# Designing a minibinder for a phage head-tail joining protein

The target is a head-tail joining protein from an unclassified member of the Caudoviricetes.

Target sequence: MAQEEFYLPGNLTGIATSGQFNGPEEDSEASVIYEHERCVAAWLEYTLENEGVSTTRRIQILPQPRNALSHSILPAGAKYRLIANVGNRGFFRGRIIY

Starting binder sequence: DDFDRELRAILRRFDPNDPASIEAARAAFRELLRRYPGSYTRVTVTFPSGRRLRLDFYSDRDTDEYDFRFLD

Predicted complex (target, then binder):
């Protein structure tokens, strides 16, 4: 079991992104534990390349009723990052467990 | 991974120069994303030629809406 910790502070533009990470070594279910303030929406985004075709997908984390991460499979071999719509002086932080 | 495998199957049939292929792909992408519901889903595909395709789906209780466009 692996995890990726993240902290996305809010800013004046309202959009925050994490650094890129590699995610799971094998296709995996995932869960997320998080805290937030003034976070309107958040996603886990990945880019998967295969045979010269690049595909980018955003999996919604927030708002909670629209969370799709808990029933998504995270592909191995993709590049991952978090994106959040977080107001100034807000935050979105936590960890993804996979 | 079923989502990415199915997406690639659609893309292998996709011919951006054939209107019928585009319409078939549009229907197939809608069916794919219907099986993975519960959120906003944005998929951007970049082909080897550099051409880009964007799909935006909203799936919620009362609507299935989508946008399918090339990013020229």
């Amino acid at each position: 079991m692996a995890q990726e910790e993240f902290y996305l502070p809010g800013n004046l533009t309202g959009i925050a992104t994490s650094g890129q990470f590699n995610g799971p070594e094998e296709d995996s279910e995932a869960s997320v534990i998080y805290e937030h303030e003034r976070c309107v929406a958040a996603w886990l985004e990945y880019t998967l390349e295969n045979e010269g075709v690049s595909t980018t997908r955003r999996i919604q984390i927030l708002p909670q009723p629209r969370n799709a991460l808990s029933h998504s499979i995270l592909p191995a071999g993709a590049k991952y990052r978090l994106i959040a719509n977080v107001g100034n002086r807000g935050f979105f932080r936590g960890r993804i467990i996979y | 991974d079923d989502f990415d495998r199915e997406l690639r199957a659609i893309l292998r049939r996709f011919d951006p120069n054939d209107p019928a292929s585009i319409e078939a792909a549009r229907a197939a992408f809608r069916e794919l994303l219907r099986r993975y519901p519960g959120s906003y889903t944005r998929v951007t595909v970049t082909f080897p030629s550099g051409r880009r395709l964007r799909l935006d789906f909203y799936s919620d209780r009362d609507t299935d809406e989508y946008d399918f466009r090339f990013l020229d």

Every structure and binding effect described here is predicted by computation rather than measured.

## 1. D4→Y, L11→W, Y40→I and T46→H

In the binder's first helix, D4 hydrogen-bonds to target Y46 and rests against L48, while L11 grazes target V53. In its first strand, Y40 lies against target W43, and T46 pairs backbones with target S54.

The design is expected to be a far weaker binder than the starting sequence, which remains the parent. No reliable bound arrangement emerges, and the loss cannot be assigned to any single replacement.

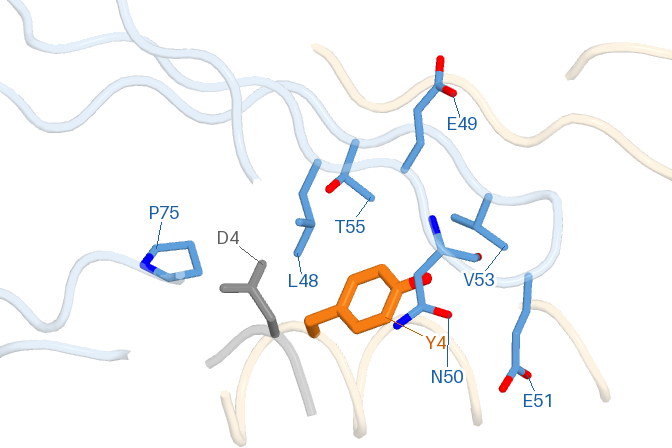
D4→Y near target L48, N50, V53 and T55, with the old side chain gray, the new one orange and target residues blue. In every panel, a dashed line is a polar contact in that particular model; the text goes by what most predictions agree on, which may be fewer bonds.

## 2. D4→K

Binder D4, the partner of target Y46 and L48, is replaced alone. The design comes out behind in the prediction, with no dependable placement on the target. Lysine cannot accept a hydrogen bond from tyrosine as aspartate can, and the reversed charge may also be unwelcome.

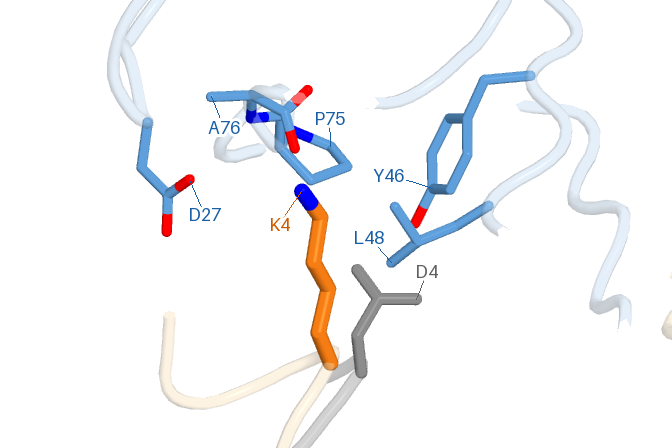
D4→K laid onto the parent's pose, near target D27, Y46 and L48.

## 3. P48→L

P48, in a binder loop, sits against target G52 and V53. Predicted binding is about unchanged, and the parent is kept.

Leucine finds no steady partner, and the binder shifts. Its Y36 and V43 gain contacts with target R57 and T55, while others disappear, including the hydrogen bond from binder D4 to target Y46. Gains and losses may cancel.

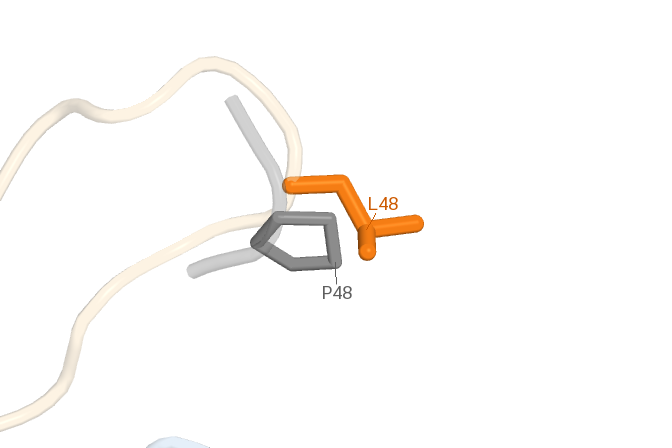
P48→L with the old binder laid onto the new pose and no target residue close enough to draw.

## 4. F3→H

F3, in the binder's first helix, lies against target R57. Histidine here is expected to make a weaker binder, and no trustworthy complex is found. A phenyl ring can cover arginine's flat, charged end, a job the smaller, more polar imidazole probably does less well.

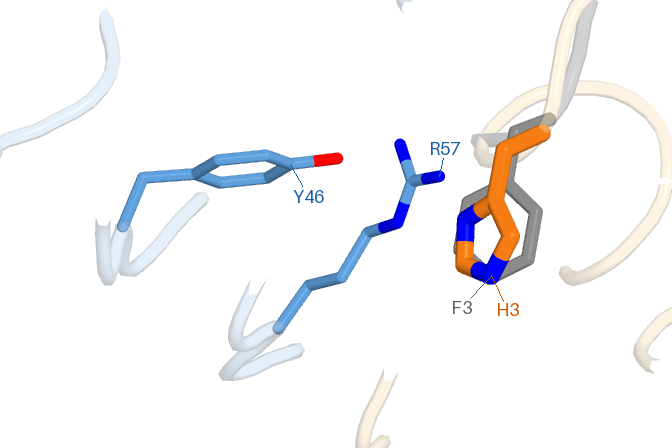
F3→H beside target Y46 and R57.

## 5. T41→R

T41, on the binder's first strand, only brushes target R57 and R58. The design falls far behind in the prediction and has no well-defined binding position. A long, positive side chain beside these arginines plausibly brings both repulsion and crowding.

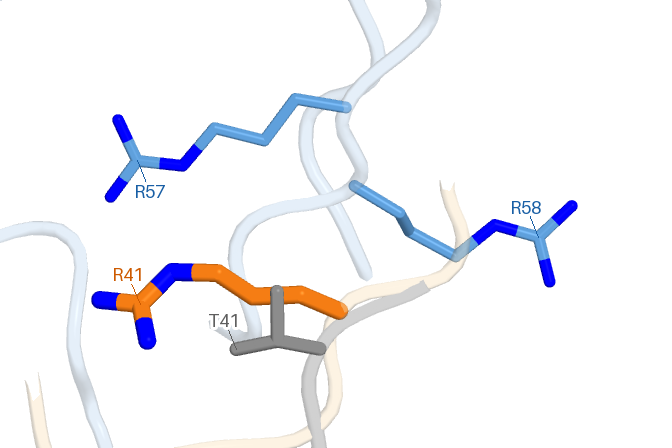
T41→R beside target R57 and R58.

## 6. S39→L

S39, on the same binder strand, makes faint contact with target Q60, R66 and A68. The prediction puts this design level with the parent, and it is not carried forward.

Leucine merely grazes target R57, apparently burying little surface. Elsewhere, among other adjustments, binder R12 gains a salt bridge to target E51 and binder D60 loses one to target R66.

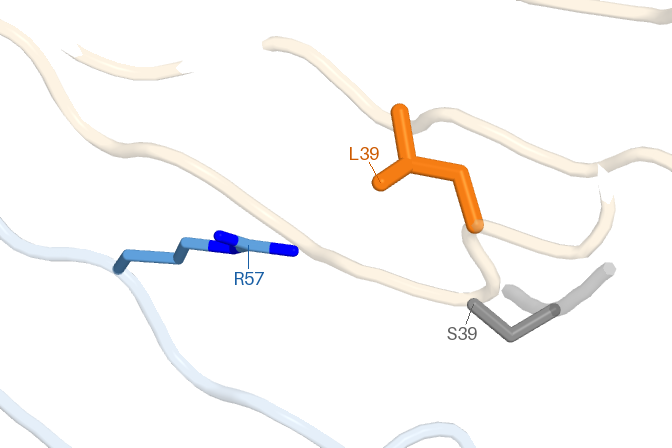
S39→L near target R57, with the old binder laid onto the new pose.

## 7. R42→P

Binder R42 pairs its backbone with target R58, bringing like charges close together. Little change in binding is expected, so the parent stays.

Proline only skims target T56, and the salt bridges trade as in design 6. Lacking both a charge and a backbone NH, proline may relieve repulsion at the price of strand pairing.

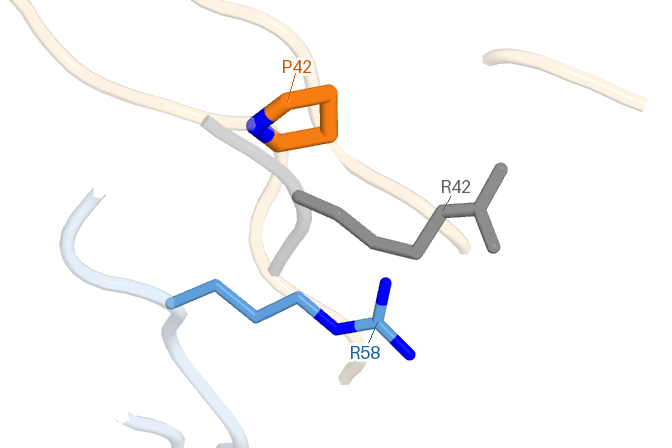
R42→P beside target R58.

## 8. R8→M

R8, in the binder's first helix, leans on target N50. This design comes out ahead in the prediction and becomes the parent sequence.

Methionine reaches target N50, E51 and V53, and binder V45 settles against target T55. The salt bridges trade again, but that brought no gain in designs 6 and 7. The likelier cause is a flexible, nonpolar side chain covering more of the target's surface.

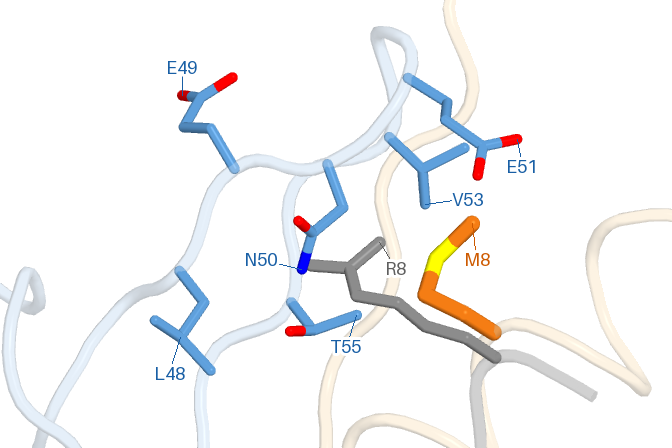
R8→M among target L48, E49, N50, E51, V53 and T55.

## 9. P37→L, V43→W, T44→L and D60→W

Binder loop residue P37 lightly touches target N67. On the binder's strands, V43 rests on target R57, T44 pairs backbones with target T56, and D60 has a backbone hydrogen bond with target R66.

A far weaker binder is expected, and its placement is uncertain. Tryptophan at 43 might crowd the paired strands, but the replacements cannot be judged separately.

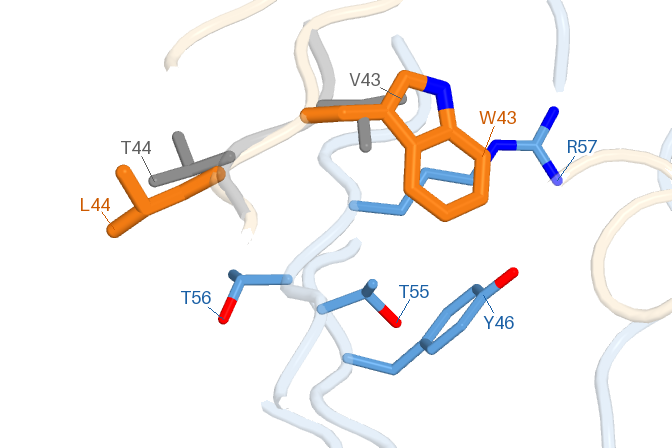
T44→L and V43→W near target Y46, T55, T56 and R57.

## 10. E23→A, S39→L, R42→E and T46→R

E23, in the binder's second helix, has no steady target contact. Binder S39 now lies against target P65, while binder R42 and T46 pair backbones with target R58 and S54.

The combination is expected to be a stronger binder, and all four replacements enter the parent sequence.

Binder A23 still has no partner, L39 and E42 touch the target only lightly, and R46 keeps the backbone pairing. As the binder shifts, its R5 forms a salt bridge with target D27, and its M8 gains target L48 and E49 while leaving E51. Binder L7 and V45 loosen from target T55. Glutamate may suit the nearby target arginines, but no single replacement can take the credit.

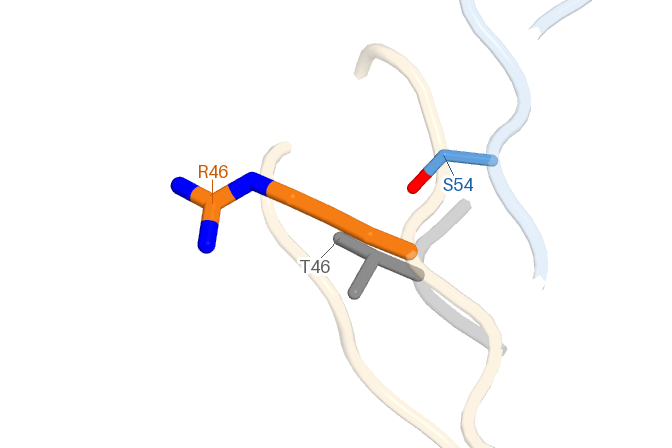
T46→R beside target S54.

## 11. D4→H, M8→H, L11→I and T44→Y

Binder D4 now forms a salt bridge with target R57, besides touching Y46 and L48. Binder M8 covers target L48, E49, N50 and V53, binder L11 grazes target V53 and T55, and binder T44 pairs with target T56.

The prediction leaves this design far behind, without a credible bound arrangement. Losing both the aspartate and the methionine is a plausible cause, though neither is isolated here.

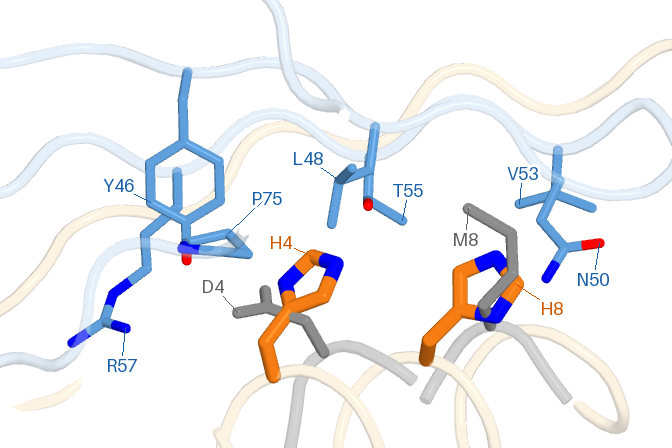
M8→H and D4→H near target Y46, L48, N50, V53 and R57.

## 12. D4→R

This replacement alters only binder D4, which engages target Y46, L48 and R57. The result is expected to be a much weaker binder, and it finds no reliable position. Arginine would turn attraction to target R57 into repulsion. Together with design 2, this suggests that the site disfavors long, positive side chains.

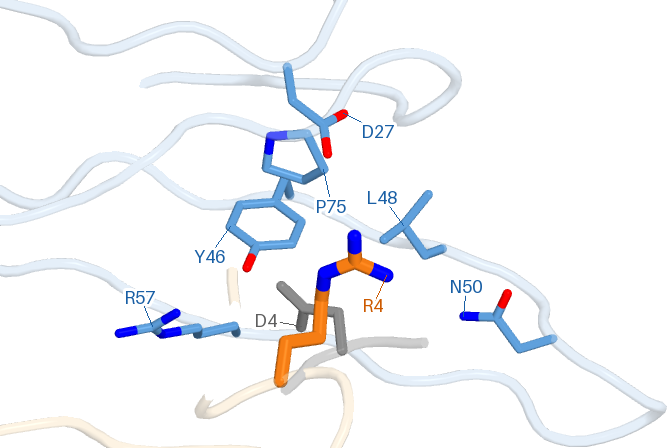
D4→R near target D27, Y46, L48 and R57.

## 13. L39→F

Binder L39, on the first strand, has only glancing contact with target R57. With phenylalanine, the design comes out far behind in the prediction.

The ring does settle against target R57, and binder R12 gains a hydrogen bond to target N50, while binder M8 loses target E49. These contacts do not explain so large a drop.

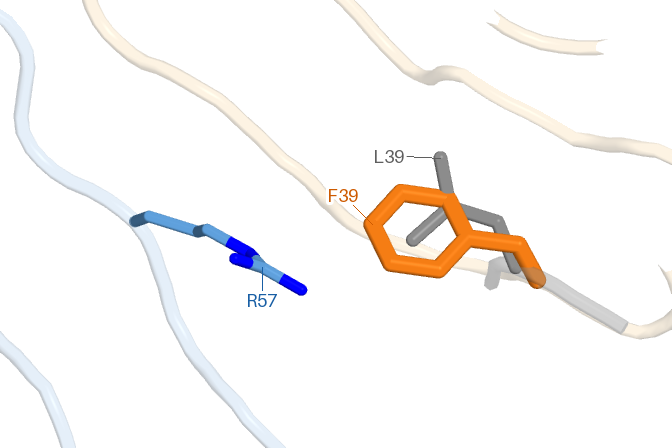
L39→F beside target R57, with the old binder laid onto the new pose.

## 14. D4→L, V43→L, V45→Y and P48→N

Binder D4 engages target Y46, L48 and R57. Along the binder's first strand and the following loop, V43 rests on target T55 and R57, V45 skims target V53 to T55, and P48 meets target G52 and V53.

Binding is expected to be far weaker, and no convincing complex forms. Leucine cannot reproduce aspartate's polar bonds, but the other replacements may share responsibility.

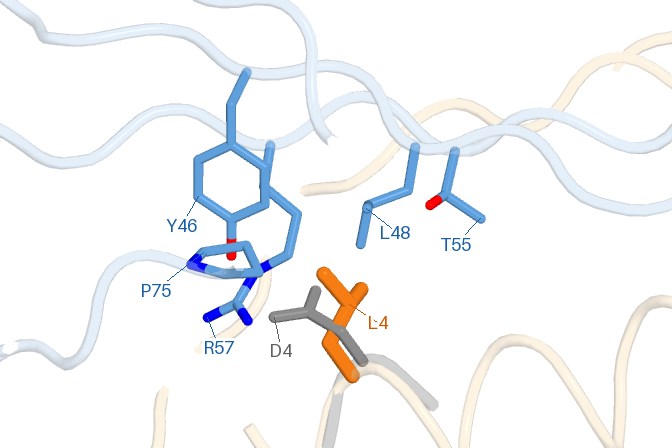
D4→L laid onto the parent's pose, near target Y46, L48 and R57.

## 15. M8→V

Binder M8 spreads over target L48, E49, N50 and V53. Valine puts the design far behind in the prediction.

It reaches only target V53, and contacts along the binder's first strand rearrange. Nonpolar character alone seems insufficient: valine lacks methionine's reach, and its branched shape is less suited to a helix.

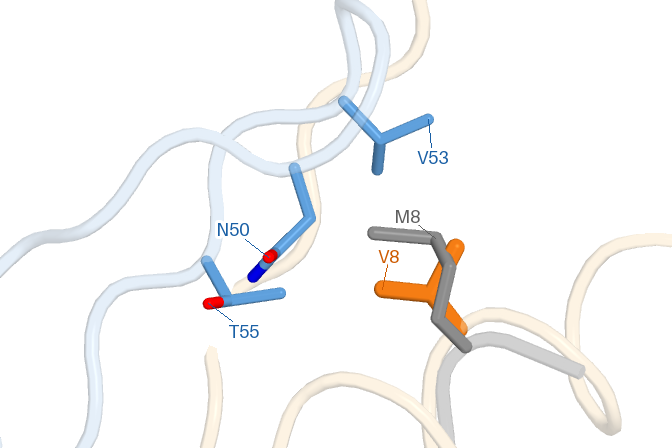
M8→V near target N50, V53 and T55, with the old binder laid onto the new pose.

## 16. R12→I

R12, one helical turn beyond M8 in the binder, forms a salt bridge with target E51. The design is expected to be a stronger binder and takes over as parent.

Isoleucine nestles against target N50, E51 and V53. Extending the nonpolar patch begun by binder M8 is probably worth more than a salt bridge that must compete with water.

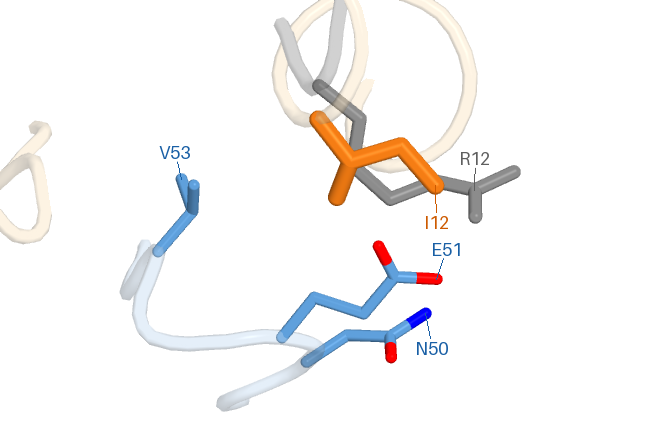
R12→I against target N50, E51 and V53.

## 17. I12→E

Binder I12 lies against target N50, E51 and V53. This design comes out far behind in the prediction, so isoleucine is retained.

Glutamate hydrogen-bonds to target N50 but gives up the packing. Despite added strand contacts, binder R5 loses target D27, and binder M8 loses target E49 and S54. A negative charge beside target E51, in place of nonpolar cover, is the likely problem.

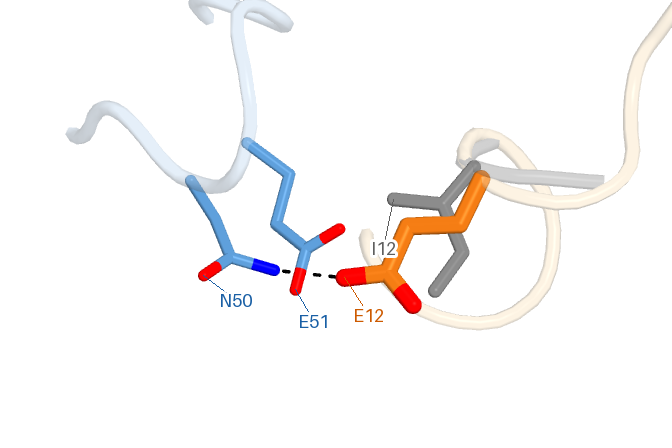
I12→E near target N50 and E51, with the old binder laid onto the new pose.

## What the target asks of a binder

Design 16 is the best overall, carrying R8→M, R12→I, E23→A, S39→L, R42→E and T46→R. It is expected to be a far stronger binder than the starting sequence, and its interface is predicted with confidence.

Final binder sequence: DDFDRELMAILIRFDPNDPASIAAARAAFRELLRRYPGLYTEVTVRFPSGRRLRLDFYSDRDTDEYDFRFLD

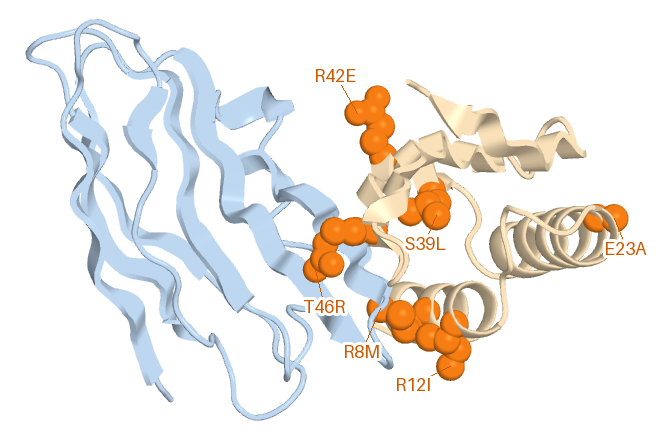
The final complex, with the target pale blue, the binder pale orange and side chains that differ from the start as orange spheres.

The predictions favor a helix and a strand binding side by side. On the binder's helix, they favor phenylalanine at 3 against target R57, and aspartate at 4 to engage target Y46 and R57. Position 8 suits a long, flexible, nonpolar side chain and position 12 a nonpolar one such as isoleucine, together covering the target's turn around N50 and V53. Binder R5 adds a salt bridge to target D27, though it was never varied.

On the binder's strand, the favored arrangement pairs the backbones of 44 and 46 with target T56 and S54. Compact side chains at 41 and 43 lie against target R57, and binder P48 meets target G52 and V53, although leucine was tolerated there.

The predictions disfavor positive charge at binder positions 4 and 41, histidine at 3, a short side chain at 8, glutamate at 12 and phenylalanine at 39.